# Side-chain substitutions in a minibinder for a bacterial CENP-V/GFA protein

The starting design was a minibinder of 71 residues, three helices and a short tail, set against a bacterial CENP-V/GFA domain-containing protein. All structures and outcomes here come from a prediction model, so real binding may differ.

Target sequence, possibly one domain of the full protein: MSDSATRRSGRCLCGAVSFSVSVPRAKFSICHCSMCRRWSAGPFMAVHCKTDLEFADPEPVGWYESSAWAERGFCSRCGTSLFYRLSNSPEGMLAVSAEAFDDKDDLELKQHIYVDQQPSRYAFADDAPRLTEAEVLAKFGITPQGE

Starting binder sequence: QHHMRKKLARMRKEILKLFQQFKADPGDEKIRKALLKIINAKLKELKIFGRKGNKKEAEEMDDNLMDYLVV

Predicted complex (target, then binder):
């Protein structure tokens, strides 16, 4: 009935970055674009979150402006790749590494995106939808009500 | 609500147009600023739309935009 996004805690590998954030849907996508693969040393398993990210200590959090509109957050102490957010955005968008959460076994794989950039040298065994860049764009271009 | 959907549709079209321009010239600061501005405006409008009884639909639109942007 009434949706209250569940708050989830997480951390980097060394624990210096410790955070909480509201997660409205217990789902993640796997992004195979080349930028994500280089940044996360593998495809990025991203959970869409609210923008209410809170840190126990924000000092060890590093931010790298990775594109015209976004920055990627990481632990400056151990290097763990953690966050993707819009730069200078009062409304915000935030994705968090699925593997950074403390309690993550209920997170469900929703889809793979940018699979046209996935290297042919590996494959995943699951049956979730696979979307190319063009299919992701088409999905954004189509709305339920004619947007 | 009809007004809100039409506004969201116009914002989506403008975002798609600006993304095509950005892909053709990624160094153009004017295009980059315009793109970020319209994305923020659409996110604000989606929050209002969701509060007006369209929460699930607004969340789907938000997720589709995020899927495109996460690169």
């Amino acid at each position: 009935m009434s949706d209250s996004a569940t708050r989830r805690s997480g951390r980097c590998l060394c624990g210096a970055v410790s955070f909480s954030v509201s997660v409205p849907r217990a789902k993640f996508s796997i992004c195979h674009c080349s930028m994500c693969r280089r940044w996360s040393a593998g495809p990025f398993m991203a959970v869409h979150c609210k923008t209410d990210l809170e840190f126990a200590d924000p000092e060890p959090v590093g931010w790298y402006e990775s594109s015209a509109w976004a920055e990627r957050g990481f632990c400056s102490r151990c290097g763990t790749s953690l966050f993707y957010r819009l730069s200078n955005s009062p409304e915000g968008m935030l994705a968090v590494s699925a593997e950074a959460f403390d309690d993550k076994d209920d997170l469900e794989l929703k889809q793979h995106i940018y699979v046209d950039q996935q290297p042919s040298r590996y494959a995943f065994a699951d049956d979730a939808p696979r979307l190319t860049e063009a299919e992701v764009l088409a999905k954004f271009g189509i709305t339920p009500q004619g947007e | 609500q009809h007004h809100m959907r039409k506004k969201l549709a116009r914002m989506r079209k403008e975002i798609l147009k600006l993304f095509q321009q950005f892909k053709a010239d990624p160094g153009d600061e004017k295009i980059r600023k315009a793109l970020l501005k319209i994305i923020n405006a659409k996110l604000k409008e989606l929050k209002i739309f969701g509060r007006k009884g369209n929460k699930k639909e607004a969340e789907e639109m938000d997720d589709n935009l995020m899927d495109y942007l996460v690169v």

The binder's first helix lay across two aromatic residues of the target, with Arg12, Ile15 and Leu16 against target Phe140, and Phe19 and Phe22 against target Trp69. The second helix followed the target loop carrying Ser89, Glu91 and Met93. On the third, Leu65 reached between target Met93 and Phe140, while Met66 settled against target His48, Tyr84 and the stretch from Met93 to Ala95. The tail ended beside target Cys33 and Tyr114.

Each trial was made on, and compared with, the best design so far, called the working design. Substitutions always refer to the binder.

## Trial 1: Ala9Ile

Ala9Ile left the ranking about where it was. In the first helix, alanine had only grazed target Glu147, and isoleucine merely brushed that residue and target Thr143. The position was probably too peripheral for extra hydrophobic bulk to count, and the starting sequence remained the working design.

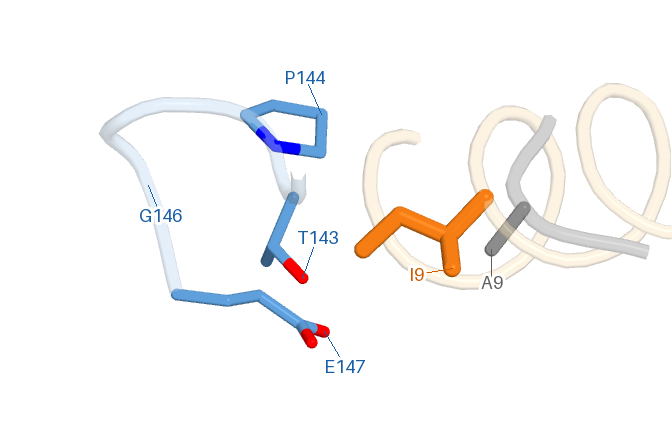
Ala9Ile near target Thr143 and Glu147, with the old side chain in gray, the new one in orange and target residues in blue. In every panel, a dashed line is a polar contact in that particular model; the text counts only contacts that most of the models share.

## Trial 2: Asn40Phe + Met61Asp

Asn40Phe + Met61Asp ranked far worse and was dropped. In the second helix, Asn40 had hydrogen-bonded to target Ser89, and in the third, Met61 had rested against target Thr143. The variant could not be placed reliably on the target, so its contacts are unknown. Losing the hydrogen bond or putting a charge at a hydrophobic position could each have been responsible.

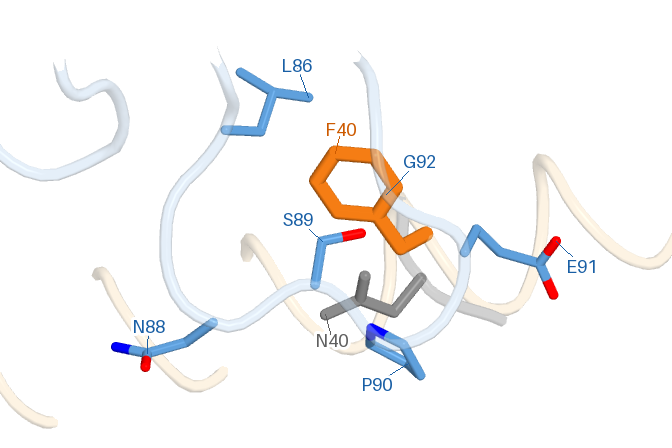
Asn40Phe with the target loop around Ser89, Pro90 and Glu91.

## Trial 3: Val71Gln

With Val71Gln, predicted affinity rose. At the tip of the tail, valine had touched target Cys33 and Tyr114. Glutamine kept both, reached target Trp69 and hydrogen-bonded to Tyr114, although binder Val70 lost contact with target Phe44. In this background, a longer side chain with a polar end seemed to suit the site. The substitution entered the working design.

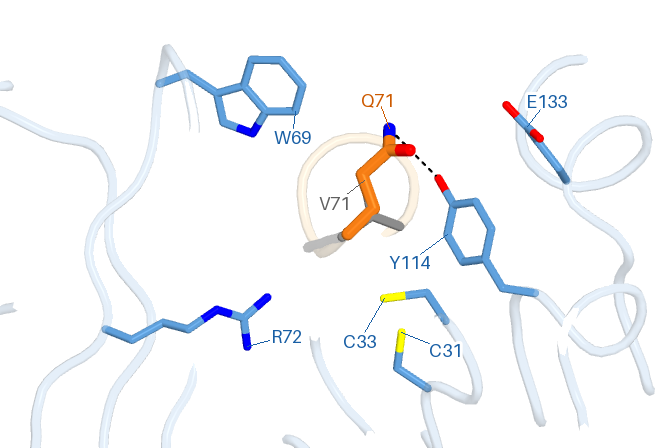
Val71Gln among target Cys33, Trp69, Arg72 and Tyr114.

## Trial 4: Lys42Tyr + Asp62Glu

Lys42Tyr + Asp62Glu came out far ahead in the prediction. Lys42, in the second helix, had scarcely reached target Phe140, whereas tyrosine sat against it. Position 62, in the third helix, only skimmed target Met93 with either acidic residue.

An aromatic ring offers phenylalanine a broad nonpolar surface, which makes the tyrosine contact a plausible explanation. Neither substitution was tried alone, however, so the gain belongs to the pair. Both were carried forward.

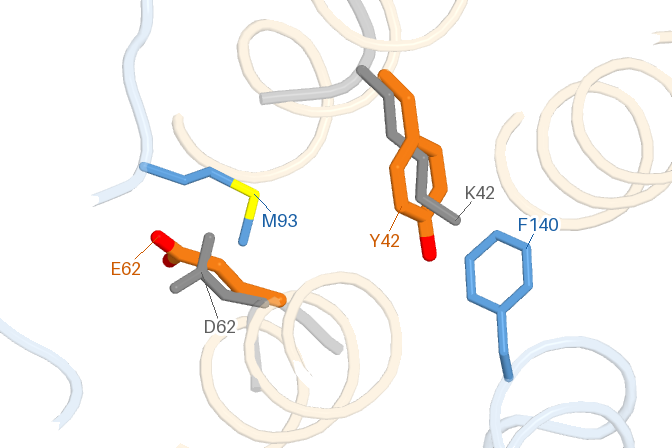
Lys42Tyr + Asp62Glu with target Met93 and Phe140.

## Trial 5: His2Arg

His2Arg was predicted to be tolerated, with no clear gain. Near the start of the first helix, histidine had made glancing contact with target Glu147. Arginine can pair with glutamate, but here it found no lasting partner, perhaps because both residues lay at mobile chain ends. The working design kept histidine.

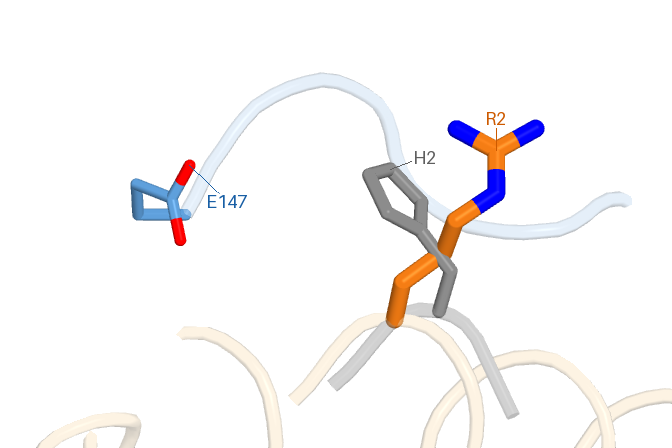
His2Arg shown with target Glu147.

## Trial 6: Tyr68Leu

Tyr68Leu ranked better and joined the working design. Late in the third helix, tyrosine had leaned on target Val136 and Leu137. Leucine met target Leu137 and Phe140 instead and preserved the backbone hydrogen bond to target Tyr114, to which binder Asp67 now made a backbone bond too. A smaller side chain may have let this end of the helix seat more comfortably than the bulky tyrosine allowed.

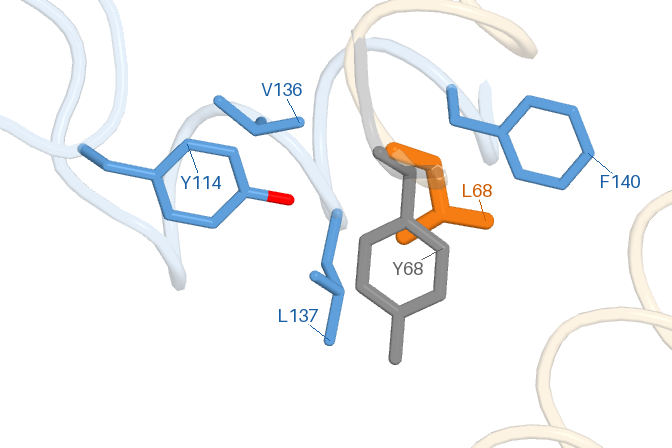
Tyr68Leu beside target Tyr114, Val136, Leu137 and Phe140.

## Trial 7: Tyr42Met + Met66Ala

Predicted affinity fell with Tyr42Met + Met66Ala, and neither was kept. Methionine at position 42 still reached target Phe140. Alanine at position 66 stayed against target His48 and Met93 but gave up Tyr84, Leu94 and Ala95. Leaving that largely hydrophobic patch unfilled was a likely cost, though it cannot be separated from the loss of the ring at position 42.

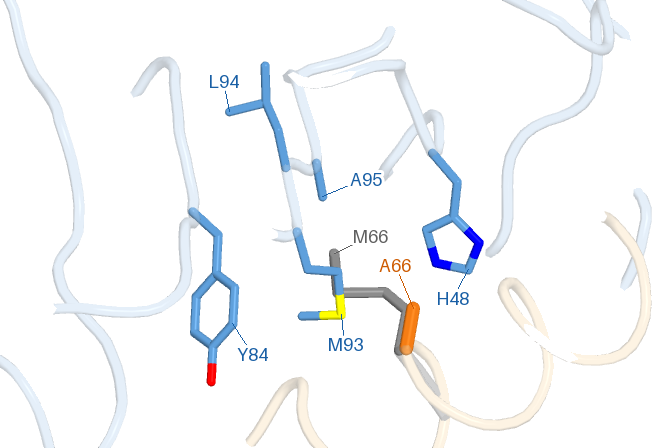
Met66Ala with target His48, Tyr84, Met93, Leu94 and Ala95.

## Trial 8: Leu65Trp

Leu65Trp was predicted to be damaging. Leucine had spanned target Met93 and Phe140 from the third helix, while tryptophan held only Phe140. The second helix also changed its contacts, as binder Leu43 left target Glu91 and Met93 for Gly92. The large ring probably disturbed the fit along this target loop, and leucine stayed.

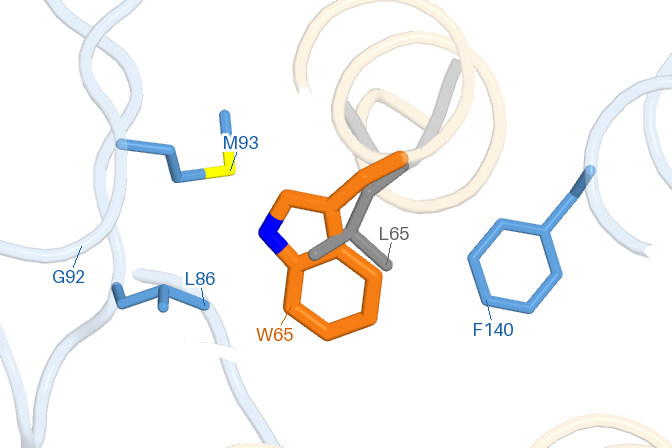
Leu65Trp among target Leu86, Gly92, Met93 and Phe140.

## Trial 9: Glu59Met

Glu59Met came out level with the working design and was not adopted. The third-helix glutamate had formed salt bridges with target Arg25 and Lys50, whereas methionine simply lay against target Pro24 and Arg25. Exposed charge pairs compete with water and often add little, so nonpolar contact may have been a fair exchange.

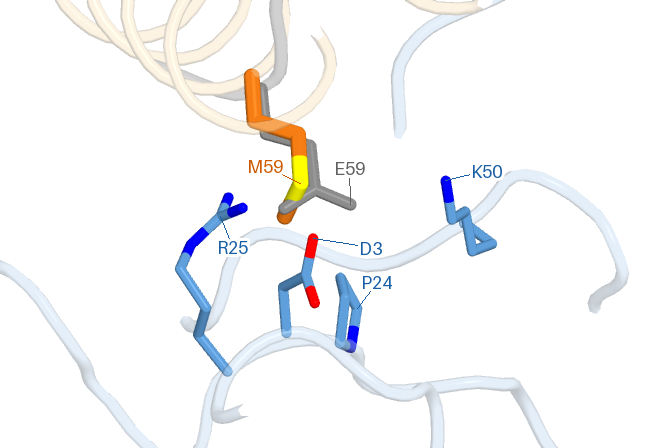
Glu59Met near target Pro24, Arg25 and Lys50.

## Trial 10: Glu60Arg

Predicted affinity hardly moved with Glu60Arg. Glutamate, in the third helix, had rested against target Pro144, and arginine made no persistent contact. Since even a charge reversal passed without effect, the position appeared to contribute little. Glutamate was retained.

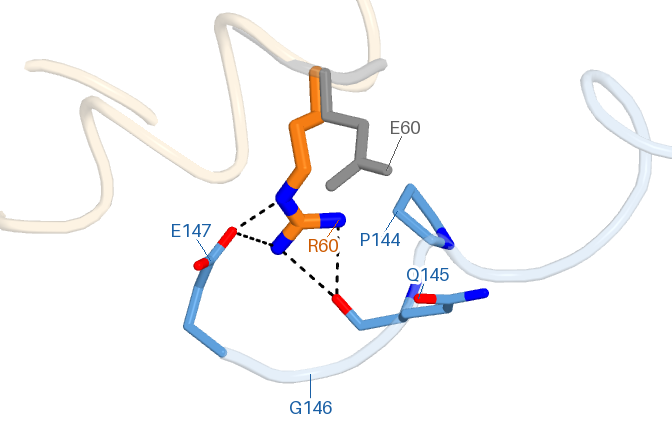
Glu60Arg with the target segment from Pro144 to Glu147.

## Trial 11: Phe22Ala

Phe22Ala was predicted to be advantageous and was carried forward. In the first helix, phenylalanine had covered target Ala68 and Trp69, while alanine touched only Trp69. Other binder residues gained, however: Lys23 reached target Trp69, and Arg32 hydrogen-bonded to the backbone of target Ala68. Removing the ring may have let that loop approach more closely. A side chain can make contacts and still obstruct better ones.

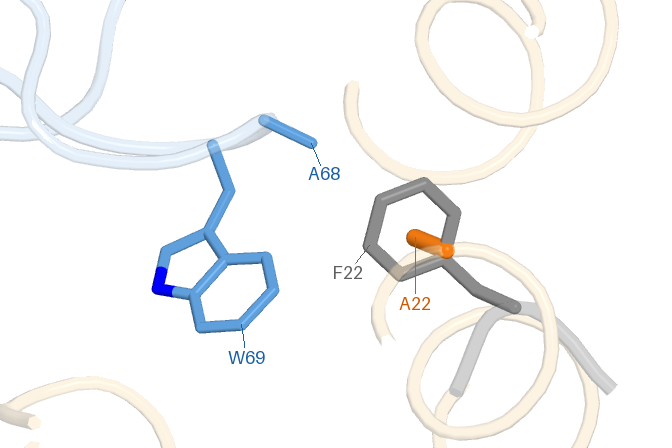
Phe22Ala beside target Ala68 and Trp69.

## Trial 12: Leu16Ile + Gln71Val

Leu16Ile + Gln71Val ranked about the same, leaving the working design unchanged. In the first helix, isoleucine kept leucine's contact with target Phe140 and added target Leu137. In the tail, valine lost the hydrogen bond to target Tyr114 but gained one through its backbone to target Tyr84.

Glutamine had outranked valine in trial 3. Either isoleucine offset its loss or glutamine mattered less in this background, and the paired substitution cannot tell these apart.

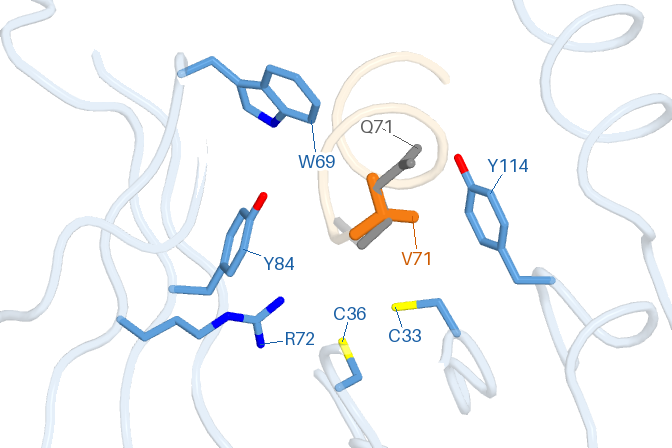
Gln71Val among target Cys33, Trp69, Arg72, Tyr84 and Tyr114.

## Trial 13: Leu68Ala

Leu68Ala made no appreciable difference to predicted affinity. Alanine lost leucine's contacts with target Leu137 and Phe140 but kept the backbone bond to target Tyr114, while binder Leu16 picked up Leu137. This suggests that the gain in trial 6 owed more to removing tyrosine than to leucine's own contacts. Leucine remained in place.

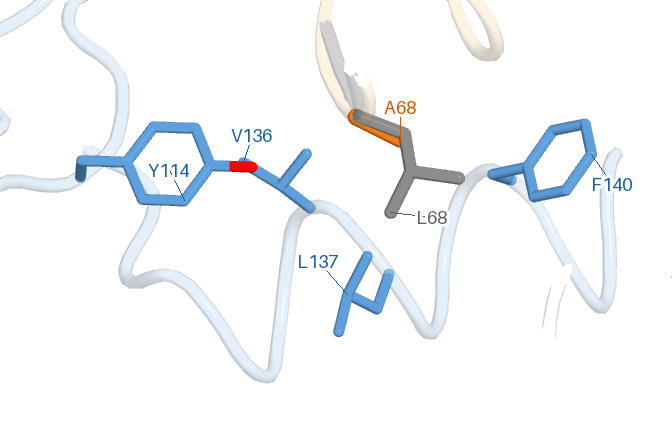
Leu68Ala with target Tyr114, Val136, Leu137 and Phe140.

## Trial 14: Arg12Val

Arg12Val finished roughly even in the prediction and was set aside. From the first helix, arginine had hydrogen-bonded to target Thr143 and the backbone of target Phe140. Valine made neither bond but lay against target Phe140 and Gly141. A compact nonpolar contact apparently served just as well.

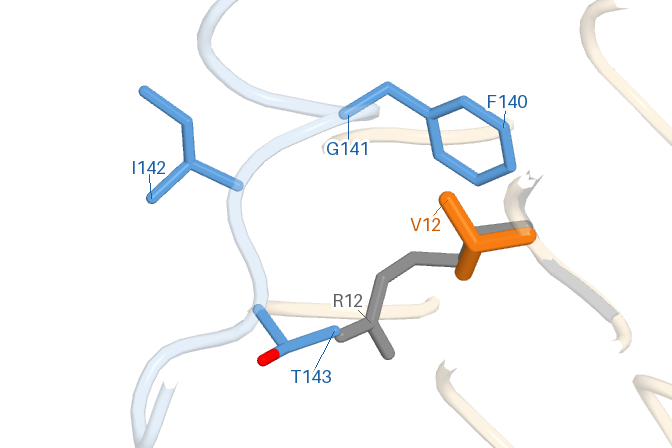
Arg12Val beside target Phe140, Gly141 and Thr143.

## Trial 15: Asp67Ala + Val70Leu

The ranking held steady with Asp67Ala + Val70Leu. In the third helix, alanine lost aspartate's hydrogen bond to target Gln111, while keeping the contact with target Ile113 and the backbone bond to target Tyr114. In the tail, leucine stayed on target Tyr84 and traded target Cys31 for Phe44 and Ile113. The effects may have been small or may have cancelled, and neither substitution was kept.

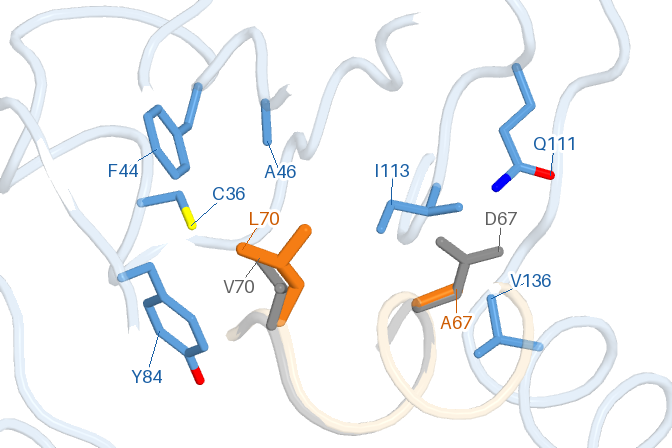
Asp67Ala + Val70Leu with target Phe44, Tyr84, Gln111 and Ile113.

## Trial 16: Arg5Ala

Arg5Ala was predicted to be neutral. Early in the first helix, arginine had touched target Gln145, whereas alanine had no stable contact. That interaction near the target's chain end seemed dispensable, but with nothing gained, arginine stayed.

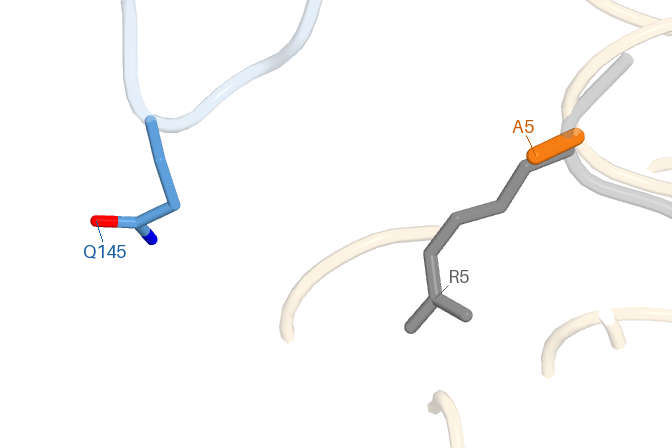
Arg5Ala shown with target Gln145.

## Trial 17: Glu60Arg

Glu60Arg, now made on a working design carrying Phe22Ala, again ranked about the same. As before, the contact with target Pro144 disappeared and arginine found no replacement, supporting the view that little depended on it. The substitution was not retained.

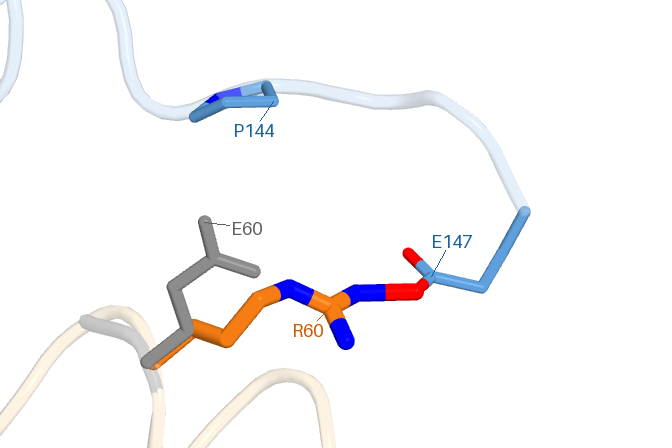
Glu60Arg near target Pro144 and Glu147.

## Trial 18: Arg12Trp

Arg12Trp came out behind in the prediction and was dropped. Tryptophan still touched target Phe140 but lost arginine's hydrogen bonds. Valine had lost those without penalty, so bulk is the likelier cause. Binder Tyr42 and Asn64 both lost contact with target Phe140, as if the large ring had crowded them away.

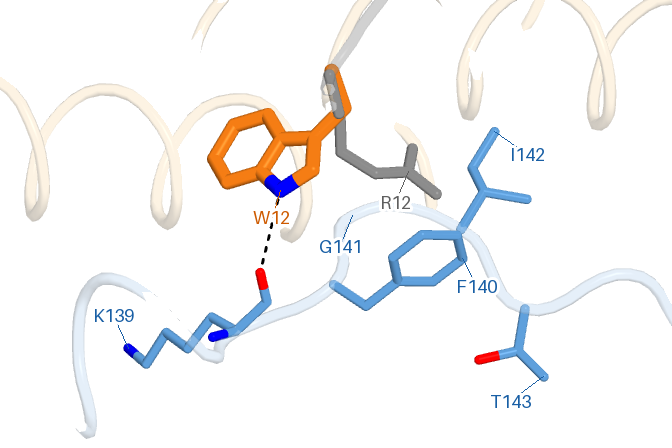
Arg12Trp with the target segment from Lys139 to Thr143.

## The final design

The best design overall was the one from trial 11, which ranked far better than the start and had a confidently predicted interface. It carried Phe22Ala + Lys42Tyr + Asp62Glu + Tyr68Leu + Val71Gln.

Final binder sequence: QHHMRKKLARMRKEILKLFQQAKADPGDEKIRKALLKIINAYLKELKIFGRKGNKKEAEEMEDNLMDLLVQ

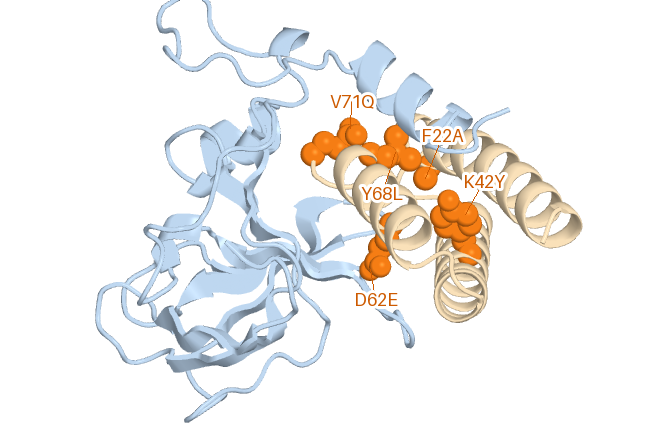
The whole final complex, with the target in pale blue, the binder in pale orange and the side chains that differ from the start as orange spheres.

## What this target wants from a binder

The predictions favor surrounding target Phe140 with nonpolar surface, supplied here by binder Ile15, Leu16, Tyr42 and Leu65. The largest gain came from tyrosine at position 42 together with glutamate at 62. Around target Trp69, they favor a small residue at binder position 22, alongside the hydrophobic Phe19, Leu36 and Leu69. Near target Met93, they favor leucine at binder position 65 and probably a long hydrophobic side chain at 66, although that position was changed only in a pair.

At the binder's end, leucine or alanine suits position 68, where the backbone bonds to target Tyr114. Glutamine at 71 can add a side-chain bond to the same tyrosine, though valine matched it when paired with Leu16Ile. Binder positions 2, 5, 9, 59 and 60 were indifferent to the substitutions tried.

The predictions disfavor tryptophan at binder positions 12 and 65, phenylalanine at 22 and tyrosine at 68, as well as the pairs Tyr42Met + Met66Ala and, above all, Asn40Phe + Met61Asp. On the whole, they favor side chains that reach the target's hydrophobic residues while leaving their neighbors room to do the same.